# Side-chain swaps in a nanobody against a GyrI-like protein

The starting design was a 123-residue nanobody modelled against a GyrI-like domain-containing protein from an unclassified Rhodoblastus. All structures were predicted, and every judgement of binding was computed from them rather than measured.

Target sequence: MLEAMEIVDMADFDVALIPVEVEAARIRDVMGSTLAELRAAVAAQGIAADGPWLTHHWRQPGEKFLFDLCLPTPRPVAATGRIRPGVISAARIARCHYVGDYSGLPGAWTAFSSWVAAQGVKTRADFWEIYLCGPASGLPPQEWRTELVKPLD

Starting nanobody: QVQLQESGGGLVQAGGSLRLSCAASERTLRPYSVGWFRQAPGREREFLAQISWSGIMKYYAESVKDRTTISRDNAKNTVYLEMNNLNADDTGIYFCAAARGGGGTLAGDYDYWGQGTQVTVSS

Predicted complex (target, then binder):
Amino acid sequence: MLEAMEIVDMADFDVALIPVEVEAARIRDVMGSTLAELRAAVAAQGIAADGPWLTHHWRQPGEKFLFDLCLPTPRPVAATGRIRPGVISAARIARCHYVGDYSGLPGAWTAFSSWVAAQGVKTRADFWEIYLCGPASGLPPQEWRTELVKPLD
Amino acid sequence: QVQLQESGGGLVQAGGSLRLSCAASERTLRPYSVGWFRQAPGREREFLAQISWSGIMKYYAESVKDRTTISRDNAKNTVYLEMNNLNADDTGIYFCAAARGGGGTLAGDYDYWGQGTQVTVSS
Repeated sequence: MLEAMEIVDMADFDVALIPVEVEAARIRDVMGSTLAELRAAVAAQGIAADGPWLTHHWRQPGEKFLFDLCLPTPRPVAATGRIRPGVISAARIARCHYVGDYSGLPGAWTAFSSWVAAQGVKTRADFWEIYLCGPASGLPPQEWRTELVKPLD
Repeated sequence: QVQLQESGGGLVQAGGSLRLSCAASERTLRPYSVGWFRQAPGREREFLAQISWSGIMKYYAESVKDRTTISRDNAKNTVYLEMNNLNADDTGIYFCAAARGGGGTLAGDYDYWGQGTQVTVSS
């Protein structure tokens, strides 16, 4: 389930993003269409961005999830509609890989957060999930791969 | 099967720079995360840098982050490592490695390895 729990330095990168606010029960309803909208908008600007996408969460969710749905880009996008350029800032990070379907992500975060706490490091409030391999891969769900990231101070 | 070949090693003066290449044959590197490692005599392989298959997300060992850049050119099927301000501790064999989708900071996180290229830093 969890692999490669480690601390590493991540360089900054540009993203195209759509801010999302959604009830937990509705998150599945909006993710696919929002990602499709984001990909289409980036492609319409002539930007090749066919790598993994990510969600950047500014804080732990309450009743609603508040996050940016992000697509990494090789250069900044122009703002259009609800699409915005953004930057994931360089940081020292804790990361791991969760292998499995998305139903296991809450348990993966619990285990990963415990490991991070045991390292005795200061953490920031934000975190992100990077979908390295998911439904679009054609692989079975037990082989999907999500990188969990917790930035450090 | 991905076959990897490093090039660009050799003798470098202290304070100088290196630019290493990792070229793949037989199959495209496009779907692979690529890492660079080095091995000094009598030591374990040490992680230096990793680049995602898209080329956008990049990760570095803390010890080298300030003087190292990883990049890739999928059209040339090649990944590059640039390192500046070399010193004697940088002497060793430099390896590139590829993993489908994953990778990490450990050698066991990678499926395919190059043969390595020697870098020797003189004073």

Numbering is sequential along each chain and follows no antibody scheme. The binder's CDR2 and adjoining framework lay along a target strand, with Lys58 and Tyr60 forming backbone hydrogen bonds to the target's Ala11 and Asp9. Binder Tyr59 rested against target Val8, Met10, Ile93 and Arg95 and hydrogen-bonded to Glu147. Nearby, binder Trp53, Ile56 and Met57 covered a largely nonpolar patch around target Phe13, Pro52 and Pro72.

From CDR3, Thr105 hydrogen-bonded to the target's Glu6, while binder Arg30, Glu62 and Lys65 formed salt bridges with target Asp50, Arg92 and Asp9, respectively. Each candidate was compared with the best design so far, called the reference.

## R30K, K58Y and G104E

The variant carrying R30K, K58Y and G104E was dropped, with far worse predicted binding. It could not be placed reliably on the target. The swaps altered the partner of target Asp50, the CDR2 residue paired with Ala11, and a CDR3 glycine near Glu6. Glutamate might have been repelled there, but no swap was isolated.

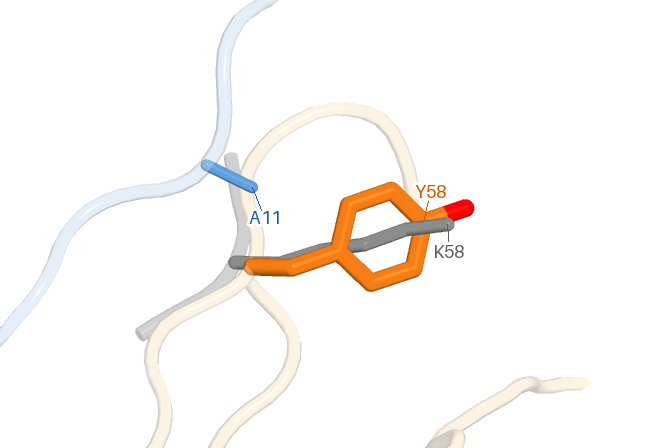
K58Y beside target Ala11, with the old side chain gray, the new one orange and the target blue. These views use one predicted model apiece and draw its polar contacts as dashes; the text goes by what most predictions agree on, which may be fewer bonds.

## S54K, G102N and T105S

Together, S54K, G102N and T105S appeared highly detrimental to predicted binding. Binder Lys54 reached target Asp50, and Asn102 gained a hydrogen bond to Glu147. Ser105 kept its hydrogen bonds to Glu6 but, lacking threonine's methyl group, no longer nestled against Glu6 and Val8. The binder also lost Arg30's salt bridge, Met57's contact with Ile130 and Tyr59's with Val8, so the new contacts apparently did not compensate.

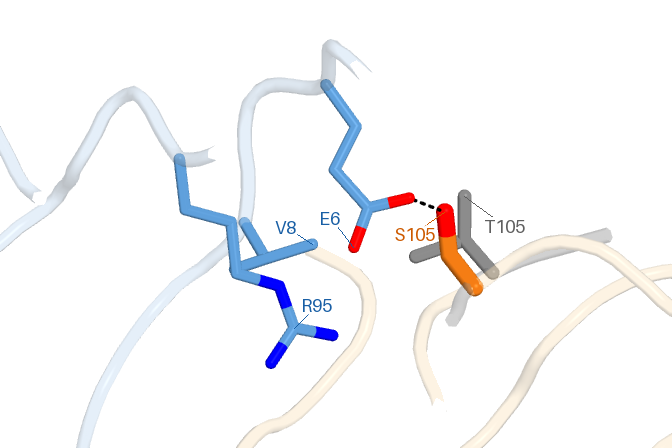
T105S with target Glu6, Val8 and Arg95.

## G101F

For this binder, G101F was predicted to help binding, and the candidate became the reference. The CDR3 glycine had only grazed target Leu132 and Arg145, whereas phenylalanine lay against Cys133. Its ring probably buried nonpolar surface that glycine had left uncovered.

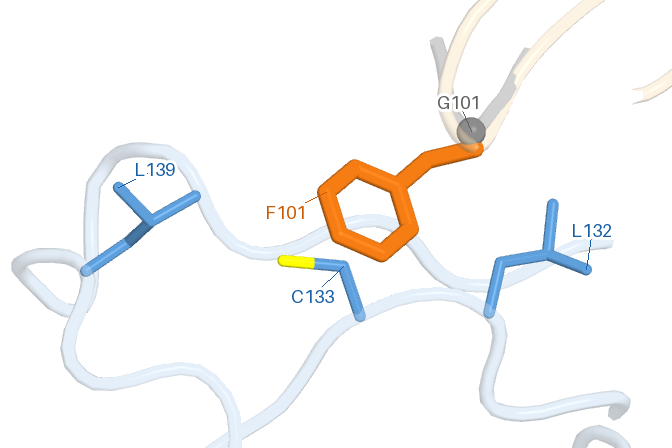
G101F with target Leu132, Cys133 and Leu139.

## S33T, F101G and D109E

When S33T, F101G and D109E were introduced into the reference, predicted binding was weakened. Returning to glycine removed the contact with target Cys133, a likely cause given the preceding result. Binder position 33 made no lasting contact in either form, and lengthening Asp109 merely moved its negative charge from beside target Glu6 to beside Glu3.

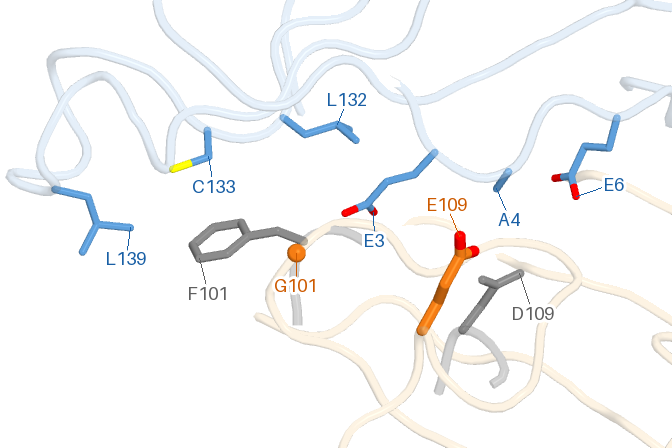
F101G and D109E with target Glu3, Glu6, Leu132, Cys133 and Leu139.

## W53R, Y59K and G103N

Once W53R, Y59K and G103N were introduced, the nanobody became a far weaker binder in the prediction, without a credible docked arrangement. Binder Trp53 had covered target Asp50, Gly51 and Pro52, and Gly103 had skimmed His97. Replacing Tyr59 removed a central ring and put a positive charge near target Arg95, a plausible but unisolated cause.

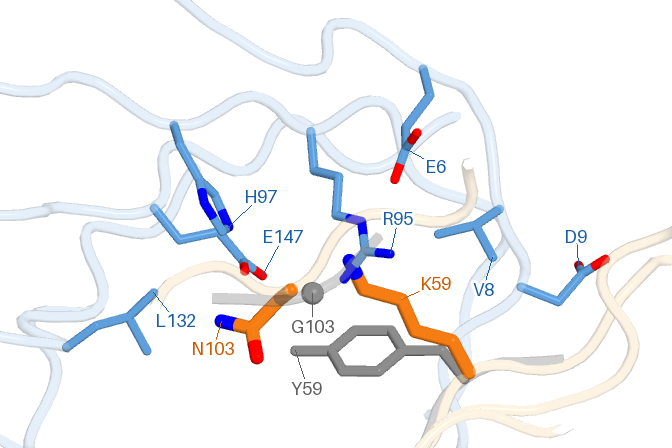
Y59K and G103N laid onto the earlier design's pose, with target Val8, Arg95, His97 and Glu147.

## I56V

The I56V variant was predicted to bind worse and was set aside. Like isoleucine, valine at this CDR2 position met target Phe13, Pro72, Thr73 and Pro74. Elsewhere, binder Trp53 gained a hydrogen bond to the Asp50 backbone, while Glu62 lost its salt bridge to Arg92. These small shifts did not clearly explain the decline.

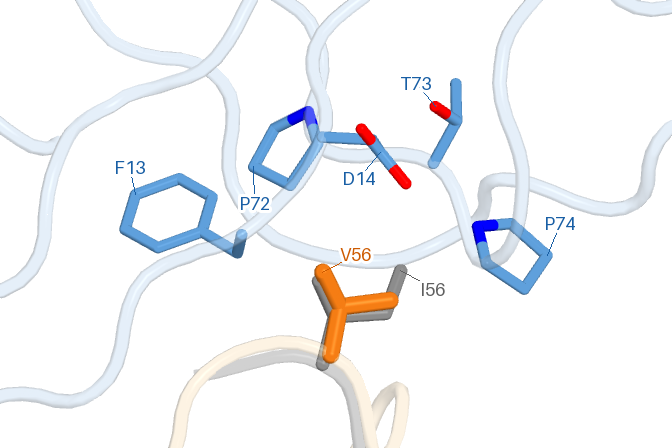
I56V with target Phe13, Pro72, Thr73 and Pro74.

## K58T, G103L and G104E

The combination of K58T, G103L and G104E appeared severely detrimental to modelled binding. Binder Thr58 preserved the backbone bond to target Ala11, Leu103 found no stable partner, and Glu104 only brushed His97. Both Tyr59 and Thr105 lost contact with target Val8, suggesting that replacing adjacent, flexible CDR3 glycines may have disturbed the fit.

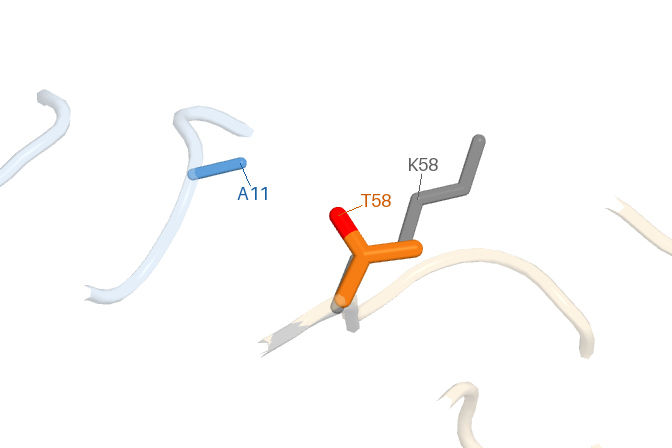
K58T beside target Ala11.

## W53Q, I56V and M57I

For this binder, W53Q, I56V and M57I together helped predicted binding, and all were carried into the new reference. Gln53 retained only target Pro52 from tryptophan's broader footprint, while Val56 kept isoleucine's partners. Ile57 stayed against Phe13 but exchanged methionine's contacts with Pro52 and Ile130 for Pro72. In CDR3, Phe101 now also reached target Leu139.

The more compact CDR2 side chains may have let the binder settle differently. Because I56V alone had been unfavorable, the predicted gain presumably depended on one or both of its companions.

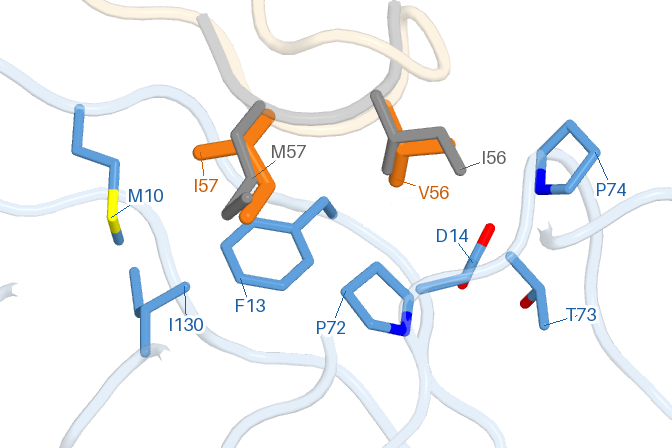
I56V and M57I with target Phe13, Pro72, Pro74 and Ile130.

## Y59H, F101R and G103N

When Y59H, F101R and G103N entered the reference, predicted binding was greatly weakened and the binder's position became uncertain. Histidine lacked Tyr59's reach toward target Glu147, and arginine brought charge to the nonpolar Cys133 and Leu139 site. Either could have mattered, as could the loss of glycine near His97.

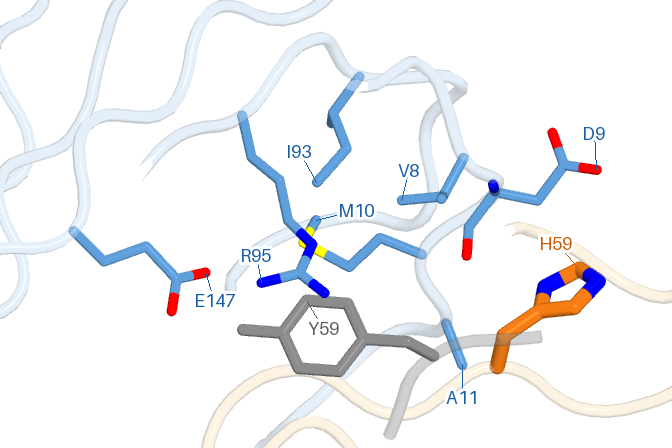
Y59H with target Val8, Met10, Ile93, Arg95 and Glu147.

## V56D

Once V56D was introduced, the nanobody was predicted to be a much weaker binder, and no dependable complex emerged. Valine had sat among target Phe13, Pro72, Thr73 and Pro74. Aspartate is similar in size, so the likely penalty was stripping water from a charged group on a mostly nonpolar surface.

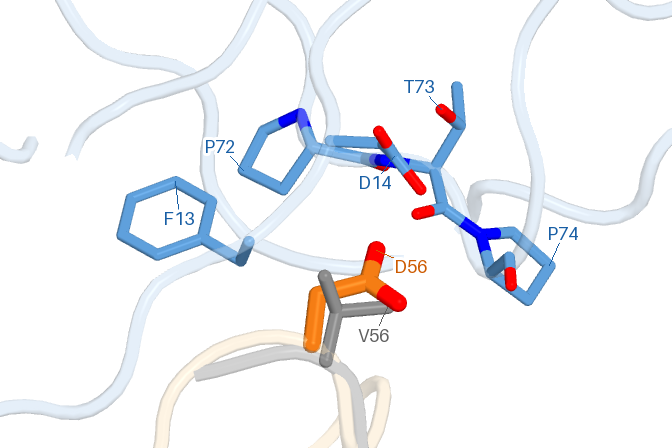
V56D laid onto the earlier design's pose, with target Phe13, Asp14, Pro72 and Pro74.

## G102K

The G102K variant brought neither gain nor loss in predicted binding and was not retained. The CDR3 glycine had lightly touched target His97 and Arg145, whereas lysine formed a salt bridge with Glu3 and lay along Arg145. Proximity to that positive arginine may have offset the new ion pair.

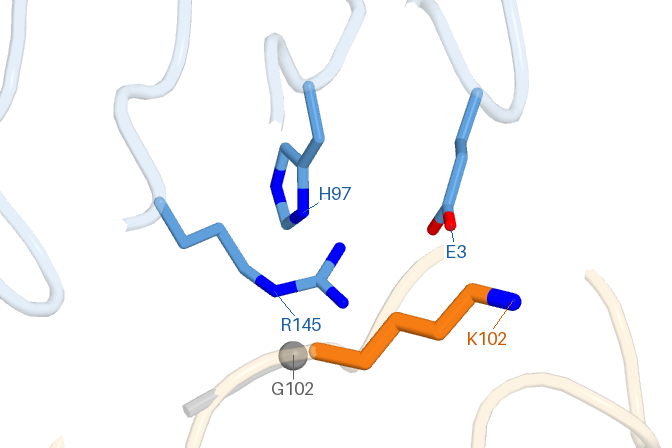
G102K with target Glu3, His97 and Arg145.

## V56K, I57V and G102N

V56K, I57V and G102N jointly appeared very detrimental to computed binding, leaving no trustworthy placement. Binder Lys56 brought charge to the target's Phe13 and Pro72 patch, Val57 offered it less bulk, and Asn102 replaced the glycine near Arg145. The result echoed V56D, although lysine could not be blamed alone.

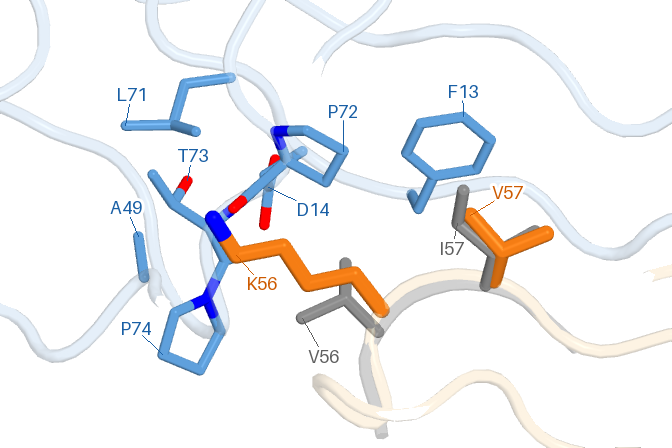
V56K and I57V laid onto the earlier design's pose, with target Phe13, Pro72, Thr73 and Pro74.

## Y59T, F101W and T105N

For this binder, Y59T, F101W and T105N greatly hindered predicted binding, and the docking was unresolved. The swaps removed the ring beside target Met10 and Ile93, enlarged the one at Cys133, and changed the residue bonded to Glu6. With so much altered, tryptophan's own suitability remained unknown.

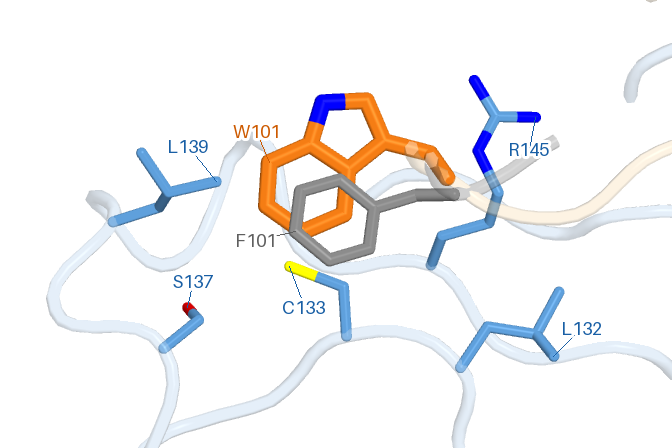
F101W laid onto the earlier design's pose, with target Leu132, Cys133, Leu139 and Arg145.

## Y59V, G103R and L106I

When Y59V, G103R and L106I were introduced, predicted binding was sharply weakened, again without a reliable complex. Binder Leu106 had made no persistent contact, and Arg103 added bulk near target His97. Valine preserved nonpolar character at position 59 but could offer neither tyrosine's broad face nor its hydrogen bond to Glu147.

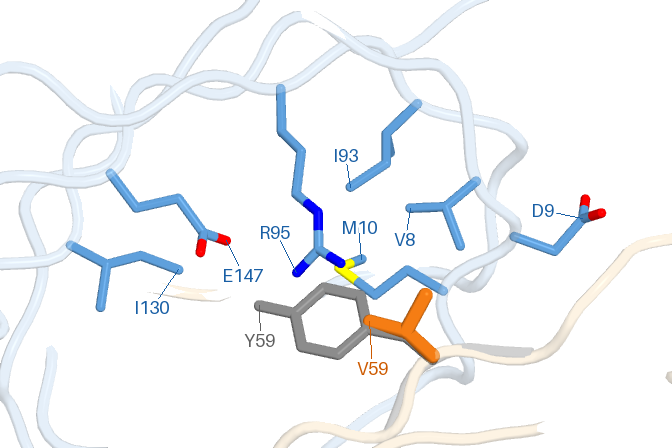
Y59V laid onto the earlier design's pose, with target Val8, Met10, Ile93, Arg95 and Glu147.

## R30K, F101L and G104Y

Once R30K, F101L and G104Y were introduced, the nanobody became a weaker binder in the model. Lys30 kept the salt bridge to target Asp50, and Tyr104 leaned against His97 and hydrogen-bonded to it. Leu101 made a backbone hydrogen bond with Arg145 but lost Cys133 and Leu139. That loss may have outweighed the gains.

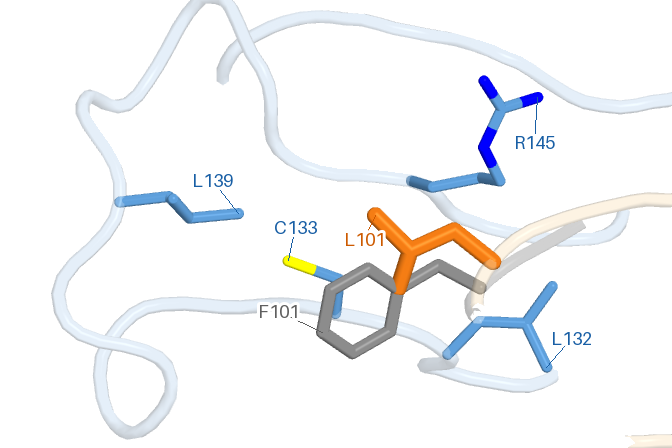
F101L with target Leu132, Cys133, Leu139 and Arg145.

## G103D

The G103D variant was dropped because it was predicted to bind worse. Where the CDR3 glycine had just reached target His97, aspartate placed a negative charge near Glu147, the partner of binder Tyr59. Repulsion was plausible, but uncharged and positive replacements had also featured in poorer candidates, so glycine's flexibility may have mattered too.

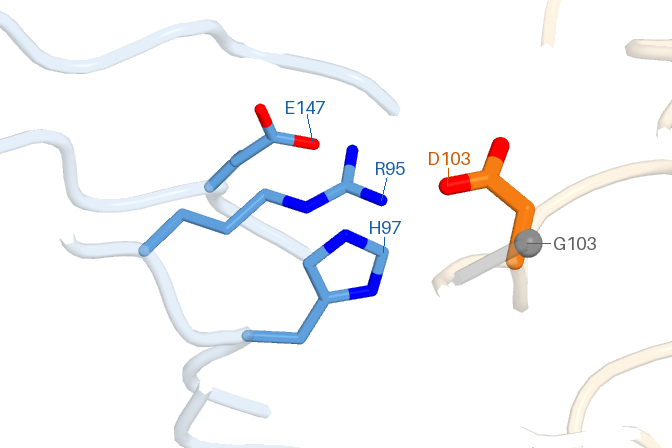
G103D with target Arg95, His97 and Glu147.

## T105P

T105P appeared strongly detrimental to predicted binding. Proline touched target Ala4 and Glu6 but gave up the Val8 contact and threonine's hydrogen bonds to Glu6, as expected of a residue with neither a hydroxyl nor a backbone NH. Binder Gln53 also left target Pro52, suggesting a wider shift.

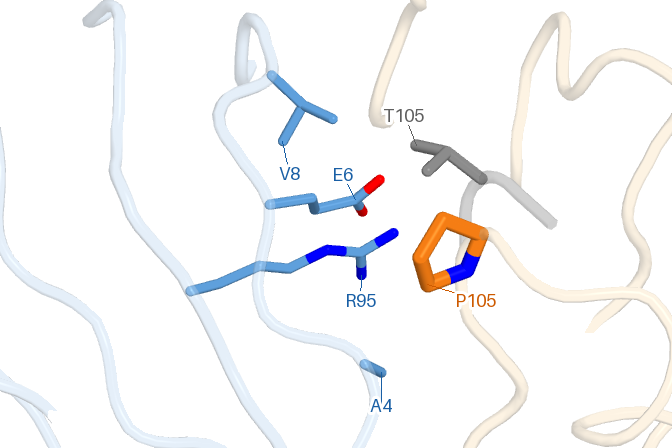
T105P with target Ala4, Glu6, Val8 and Arg95.

## R100E

For this binder, R100E was predicted to be binding-neutral, and the reference was kept. Neither side chain at this CDR3 position engaged the target steadily, which probably explained why reversing the charge mattered so little.

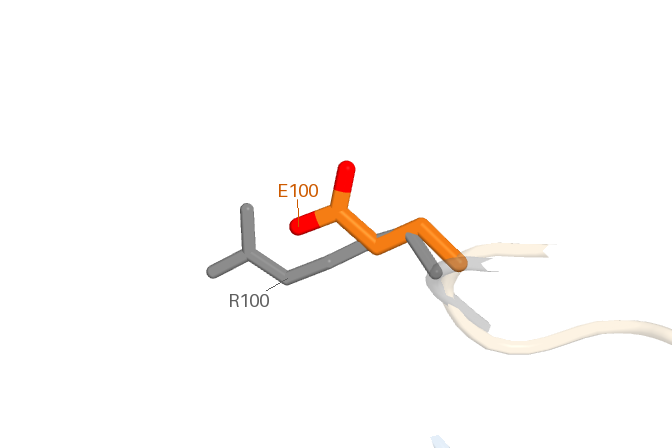
R100E, with no target residue close enough to be drawn.

## The final design and the target's preferences

The best design carried G101F together with W53Q, I56V and M57I. It was predicted to bind far better than the start, through a confidently modelled interface.

Final nanobody: QVQLQESGGGLVQAGGSLRLSCAASERTLRPYSVGWFRQAPGREREFLAQISQSGVIKYYAESVKDRTTISRDNAKNTVYLEMNNLNADDTGIYFCAAARFGGGTLAGDYDYWGQGTQVTVSS

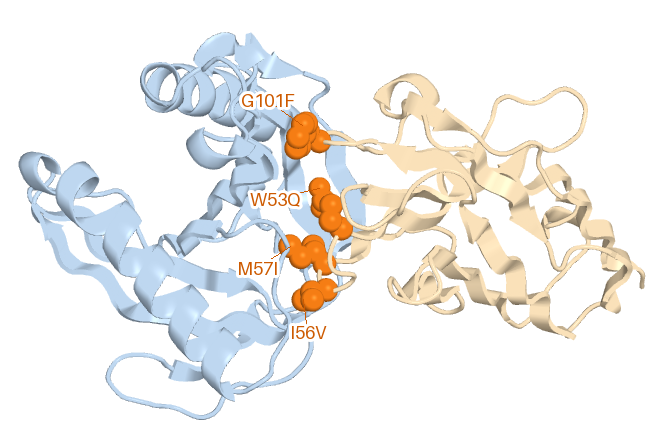
The final complex, with the target pale blue, the binder pale orange and side chains differing from the start as orange spheres.

The predictions favored a binder that retained the backbone pairing of positions 58 and 60 with target Ala11 and Asp9, and the salt bridges from Arg30 and Lys65. Tyrosine at binder position 59 suited the mixed surface of Val8, Met10, Ile93, Arg95 and Glu147. Every candidate replacing it fared far worse, although each carried other swaps.

The target's Phe13 and Pro72 patch favored branched, nonpolar side chains at binder positions 56 and 57, with valine and isoleucine preferred as a set with Gln53. In CDR3, the predictions favored phenylalanine at 101 against target Cys133 and Leu139, and threonine at 105 for both hydrogen bonding to Glu6 and contact with Val8.

Positions 100 and 102 tolerated the single swaps tried, without predicted benefit. The changes to avoid were charge at 56, proline at 105, aspartate at 103 and, less certainly, any other replacement of the glycines at 103 and 104.